The surface that this binder covered was mostly β-sheet: a strand with backbone available for pairing and, beside it, a patch of charged side chains. It belonged to a DUF306 domain-containing protein from Pseudomonadota, and the binder was a 79-residue minibinder. All the structures and binding effects here were computed, not measured.

The target sequence was: MGTQMRAVLIALFMLGACAQAPNEPPSPTPAAIHLSGTKWVRVDDLNANPHGATMDFEANRASGYTGCNRWTSEVTQNGEQLQFAMTAVTEMACGAEVQMATERSFLAVIDAARYAHYDRDALVLLDAEQNVIARFDSTLAQ

The starting design was: DKTIKVEFNVPEELKEKLKGILEINIDDPELVDKQLDKLLKQIADVAKDYSDHTLFIRMYQEKKGDEPEYYADIRLKKR

Structure prediction before any mutation:
Amino acid sequence: MGTQMRAVLIALFMLGACAQAPNEPPSPTPAAIHLSGTKWVRVDDLNANPHGATMDFEANRASGYTGCNRWTSEVTQNGEQLQFAMTAVTEMACGAEVQMATERSFLAVIDAARYAHYDRDALVLLDAEQNVIARFDSTLAQ
Amino acid sequence: DKTIKVEFNVPEELKEKLKGILEINIDDPELVDKQLDKLLKQIADVAKDYSDHTLFIRMYQEKKGDEPEYYADIRLKKR
């Protein structure tokens, strides 16, 4: 029973146990989103009207309009994790630069997307760092 | 009546799979957009092993003499 160990090591117990206990309840676990059969239009690209990109979901696929061309991609989903895999796009020249810019922006979103969740009735896509990269409103009327 | 001339800028193994599905009925041009959606889905399914690529299909026509000729250009681009 040596008393060579000074009170310096006692601070370890005071710092670790009490200060780091997770005592705030987390936000409710979001329910898994159900995308199949839903249809969306991008709304956060302010210069894209009326050329906003669209995204229509099937069981394992999304497809629609890039703002310029038709597109489709396989979709994999695990909870809130969402990823687009093989993307195919038609390649026609659009008459307006805004349509081509809309397409470039949308395809960049498809490439970067790693998470999705609902914010009220909107669909939100996030990148790997969980930054919001796109927002969509439903095009389905009840 | 008309044939579509197709250029492939894809690996040969994918090119062989694509040849069997690249039929577009251009006799009804009002339906081309719907046929393109179906064609895109078929091509994406065949190319699924290239998941780190984007596949592009350009379709266009050129007038040669009095008749249009129809072309398709298919290429892969790594993301």

In the starting model, the binder's second strand paired with the target from Thr87 to Glu91. Its second helix laid Leu40 against target Arg70, Trp71 and Ala88 through Thr90, with salt bridges nearby. Each step began from the best design so far, and only improvements were carried forward.

Under the first mutations, D37E and R75L, predicted binding was worse. Binder Asp37, on the second helix, had formed a salt bridge with target Arg70, and binder Arg75, on the third strand, another with target Glu91. The variant could not be placed reliably on the target. Lengthening one charged side chain or removing the other charge could have been responsible.

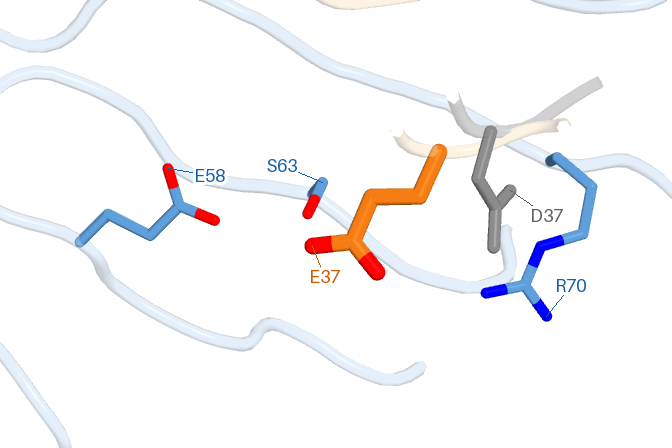
D37E is shown on the earlier design's pose, with the old side chain gray, the new one orange, and target Glu58, Ser63 and Arg70 blue. In every panel, a dashed line is a polar contact in that particular model; the discussion ignores those that don't recur across predictions.

The next step modified the binder through F56V, and its computed affinity fell. On the pairing strand, binder Phe56 had rested against target Val89 and Glu91, whereas valine reached only Glu91. Contacts with target Trp71 and Ala85 also disappeared. The ring's breadth probably helped seat the strand.

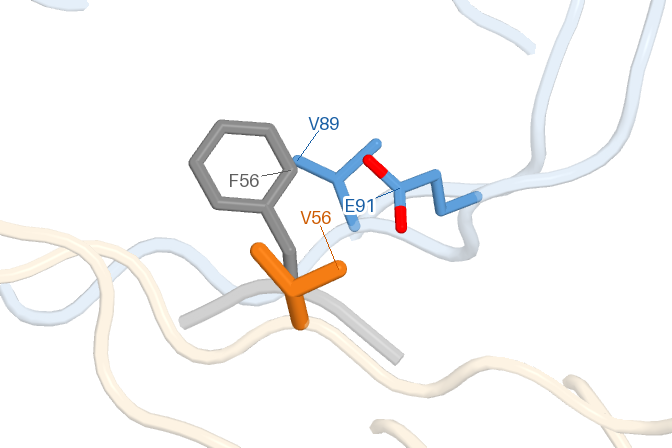
F56V is shown with target Val89 and Glu91.

Modelled binding, given L55I on the same strand, dropped. Isoleucine kept leucine's backbone hydrogen bonds to target Thr87 and Val89 and its packing against Ala88. The losses lay elsewhere, at target Ala85 and Met86, and the local contacts did not explain them.

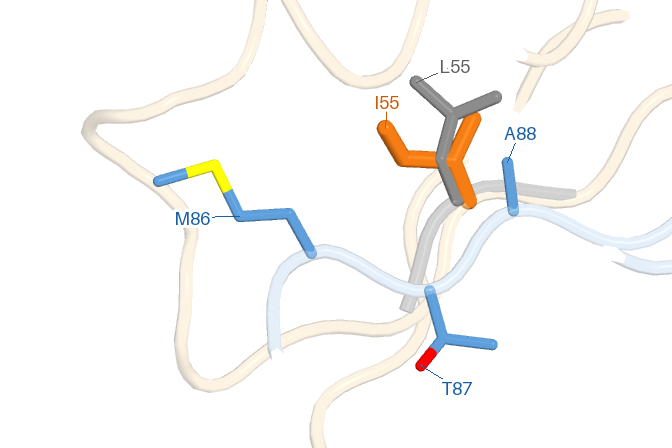
L55I is shown with target Met86, Thr87 and Ala88.

Relative to the best design so far, still the original, E7K seemed to disfavor the predicted complex. Neither side chain, out on the binder's first strand, held a contact with the target. Binder Arg79 lost its hydrogen bond to the backbone of target Ala85, but any link to the charge reversal was unclear.

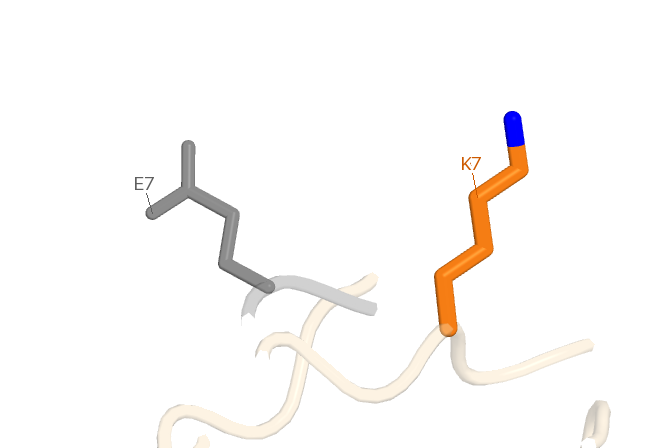
E7K is shown with the old binder laid onto the new pose and no target residue near enough to draw.

Under L36I, predicted binding was better, and the mutation was kept. At this position on the binder's second helix, both residues leaned on target Thr90. Isoleucine branches closer to the backbone and may have fitted more comfortably, although the contacts showed no difference.

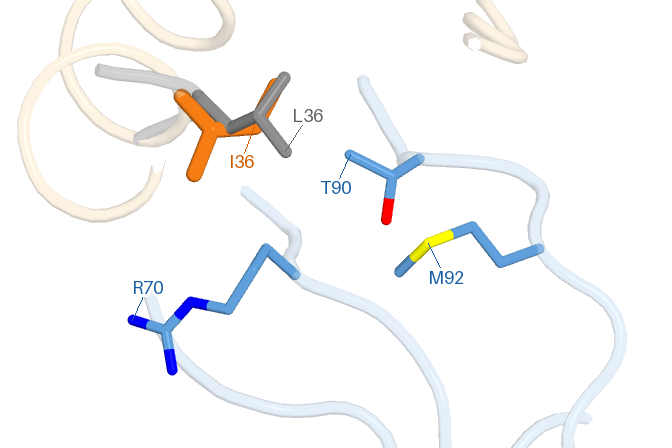
L36I is shown with target Arg70, Thr90 and Met92.

The binder was then modified through Q61P, and its expected affinity fell. Neither residue, farther along the binder's second strand, engaged the target steadily. Yet binder Ile36 and Ile57 let go of target Thr90, and binder Ala47 of target Met86. Proline restricts the backbone and lacks an amide hydrogen, so it may have distorted the binder's own sheet.

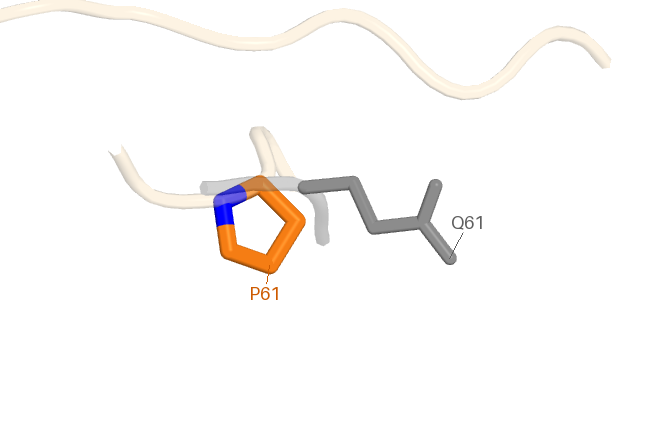
Q61P is shown with no target residue close enough to draw.

Given L55I and I57L together, computed binding rose, and both joined L36I. Both strand positions kept their backbone hydrogen bonds, and binder residue 55 still lay against target Met86 and Ala88. Binder residues 36 and 57 actually lost contact with target Thr90, so the contacts did not explain the gain. L55I alone had hurt the original design, but I57L was never tested alone and L36I was now present, so the credit stayed with the pair.

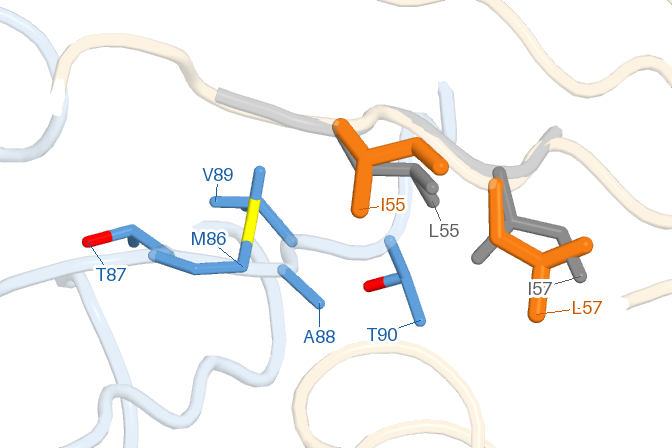
L55I and I57L are shown with target Met86 through Thr90.

Against that new best design, M59P seemed to favor complex formation in the model, and it too was carried forward. Binder Met59 had made no lasting target contact, whereas proline nestled against target Met92, in the loop beyond the paired strand. Binder Asp45 also came near the like-charged target Glu74. The new nonpolar contact plausibly outweighed any repulsion.

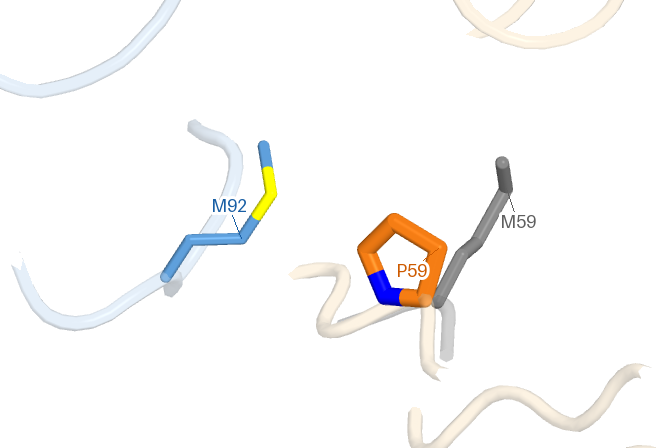
M59P is shown with target Met92.

Under D52G and F56V, predicted binding was worse. Binder loop position 52 had no stable target contact either way, while valine again failed to reach target Val89. Binder His53 lost a backbone hydrogen bond to target Thr87, and binder Arg79 lost contacts with target Phe84 and Asp111. This echoed F56V alone, although glycine's flexibility could have contributed.

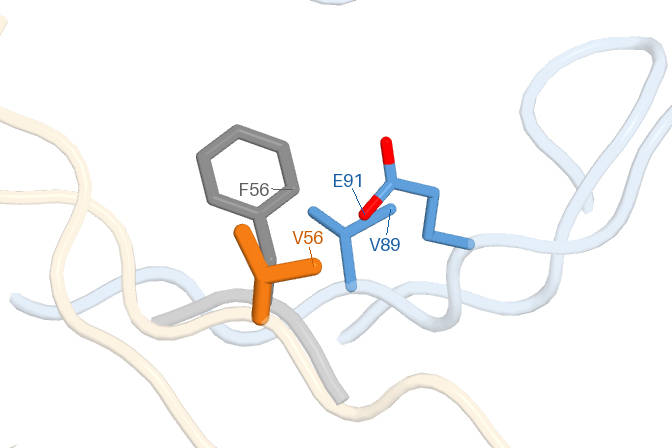
F56V is shown beside target Val89 and Glu91.

The following step changed the binder through D73T, and its computed affinity fell sharply. Asp73, on the binder's third strand, had no consistent partner on the target, yet the variant yielded no trustworthy pose. Interface contacts offered no explanation, though the aspartate may have supported the binder's own structure.

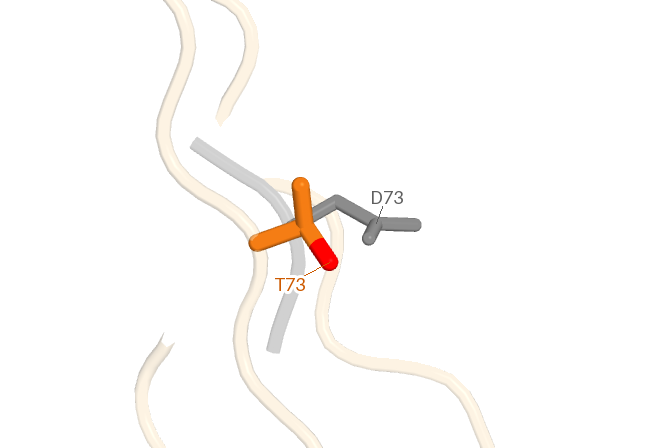
D73T is shown on the earlier design's pose, with no target residue near enough to draw.

Modelled binding, given I55F, dropped steeply. Phenylalanine preserved the backbone bonds to target Thr87 and Val89 and touched Ala88. However, binder His53 and Arg79 lost their hydrogen bonds to target Thr87, and Arg79 another to target Ala85. The bulky ring may have pushed that end of the interface apart.

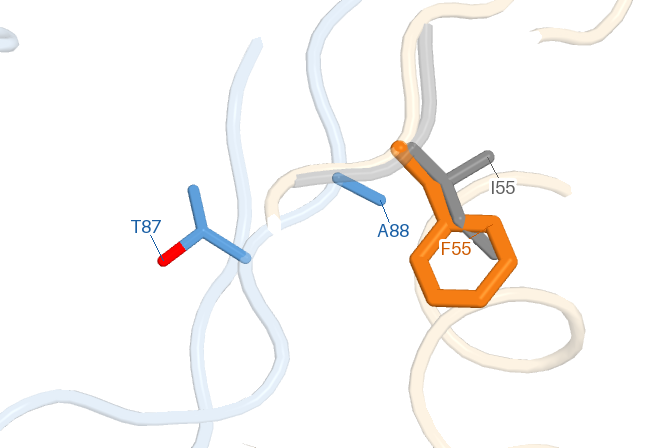
I55F is shown with target Thr87 and Ala88.

Relative to the best design so far, K41G seemed to disfavor the predicted complex strongly. Binder Lys41 had paired its charge with target Glu58 and laid its long side chain across target Arg61 and Thr72. Glycine lost the salt bridge and only grazed the other two, and two hydrogen bonds to target Thr87 went as well. Glycine may also have loosened the second helix.

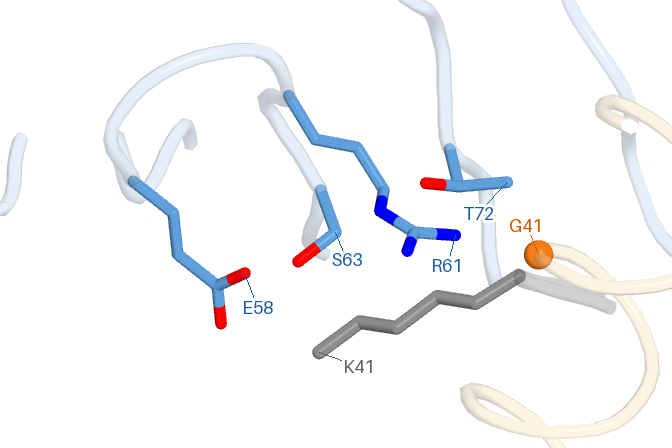
K41G is shown with target Glu58, Arg61, Ser63 and Thr72.

Under F56Q and R75I, expected binding was far worse. Binder Phe56 had covered target Val89 and Glu91, while binder Arg75 had met that same glutamate's charge. Without them, no dependable pose emerged. Losing both kinds of support around one residue was a likely cause, although the two effects could not be separated.

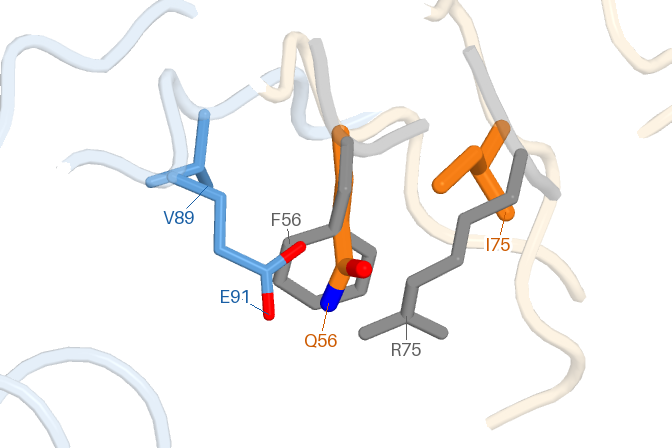
F56Q and R75I are shown with target Val89 and Glu91.

Next the binder was altered through D37E and K48Q, and its predicted affinity fell a long way. Binder Glu37 kept the salt bridge to target Arg70, packed against it and added a hydrogen bond to target Ser63. In the binder's loop, Gln48 settled on target Met86, which lysine had only brushed. But binder His53 and Arg79 lost hydrogen bonds to the target backbone at Thr87, Phe84 and Ala85, and the new contacts apparently could not compensate.

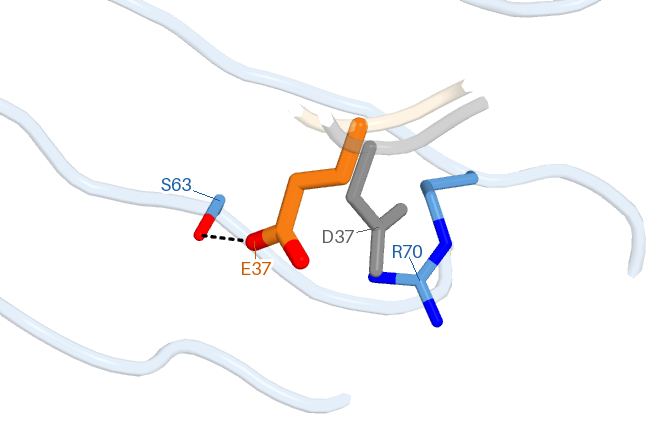
D37E is shown with target Ser63 and Arg70.

Given D37S, computed binding dropped. Binder Asp37 had matched the positive charge of target Arg70, whereas the short, neutral serine scarcely reached it. The missing salt bridge was the likely cost, and binder His53 again lost its bond to target Thr87.

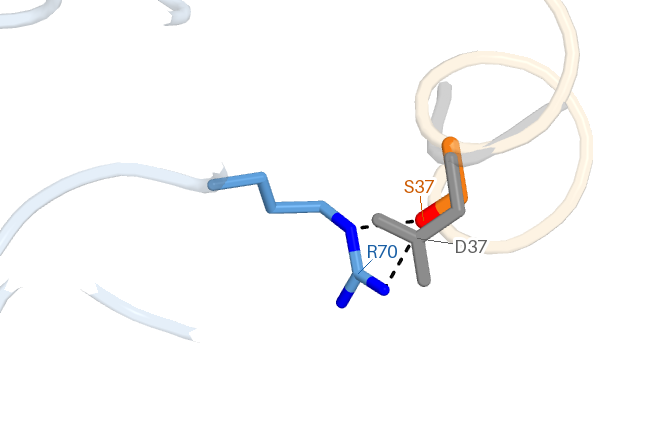
D37S is shown with target Arg70.

Compared with the best design so far, D49Y seemed to disfavor complex formation heavily in the model. Neither residue at this binder loop position stayed in touch with the target. Even so, binder His53 and Arg79 lost their bonds to the backbone of target Thr87, Phe84 and Ala85, perhaps because the loop changed shape.

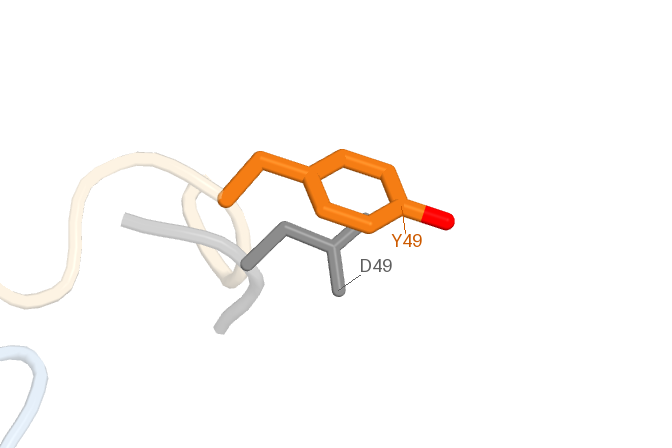
D49Y is shown with no target residue close enough to draw.

The best design overall therefore carried L36I, L55I, I57L and M59P. It was predicted to bind far better than the start, with a confidently modelled interface.

Its sequence was: DKTIKVEFNVPEELKEKLKGILEINIDDPELVDKQIDKLLKQIADVAKDYSDHTIFLRPYQEKKGDEPEYYADIRLKKR

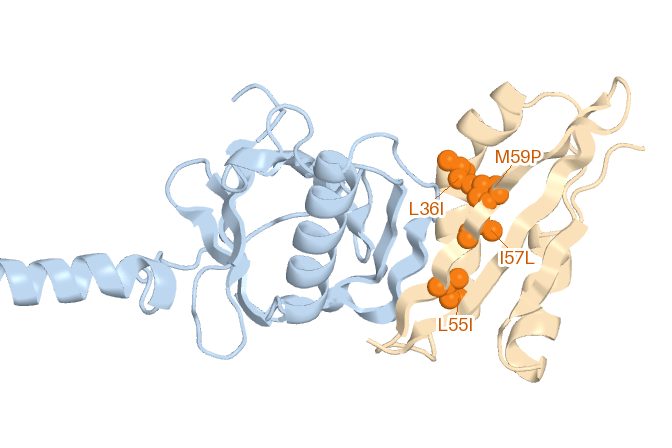
The final complex is shown with the target pale blue, the binder pale orange, and the side chains changed from the start as orange spheres.

So what did this target want? The predictions favored a binder strand, from His53 to Leu57, hydrogen-bonded to the backbone of target Thr87, Val89 and Glu91. Along that binder strand they preferred aliphatic Ile55 and Leu57 together, a broad aromatic ring at 56, and proline at 59 against target Met92. On the binder's helix they favored isoleucine at 36, aspartate at 37 facing target Arg70, and a long, positive side chain at 41 facing target Glu58.

The favored design also kept binder Arg75 opposite target Glu91, although that arginine was only ever replaced alongside another mutation. Three more binder residues carried contacts but were never varied: nonpolar Leu40 at the center, acidic Asp45 by target Arg61, and basic Arg79 by target Phe84, Ala85, Thr87 and Asp111.

In the binder, the predictions disfavored removing salt bridges, shrinking Phe56, or putting an aromatic ring at 55 or proline at 61. They also went against the replacements tried at Glu7, Asp49 and Asp73, so a residue without a target contact was not necessarily free to change.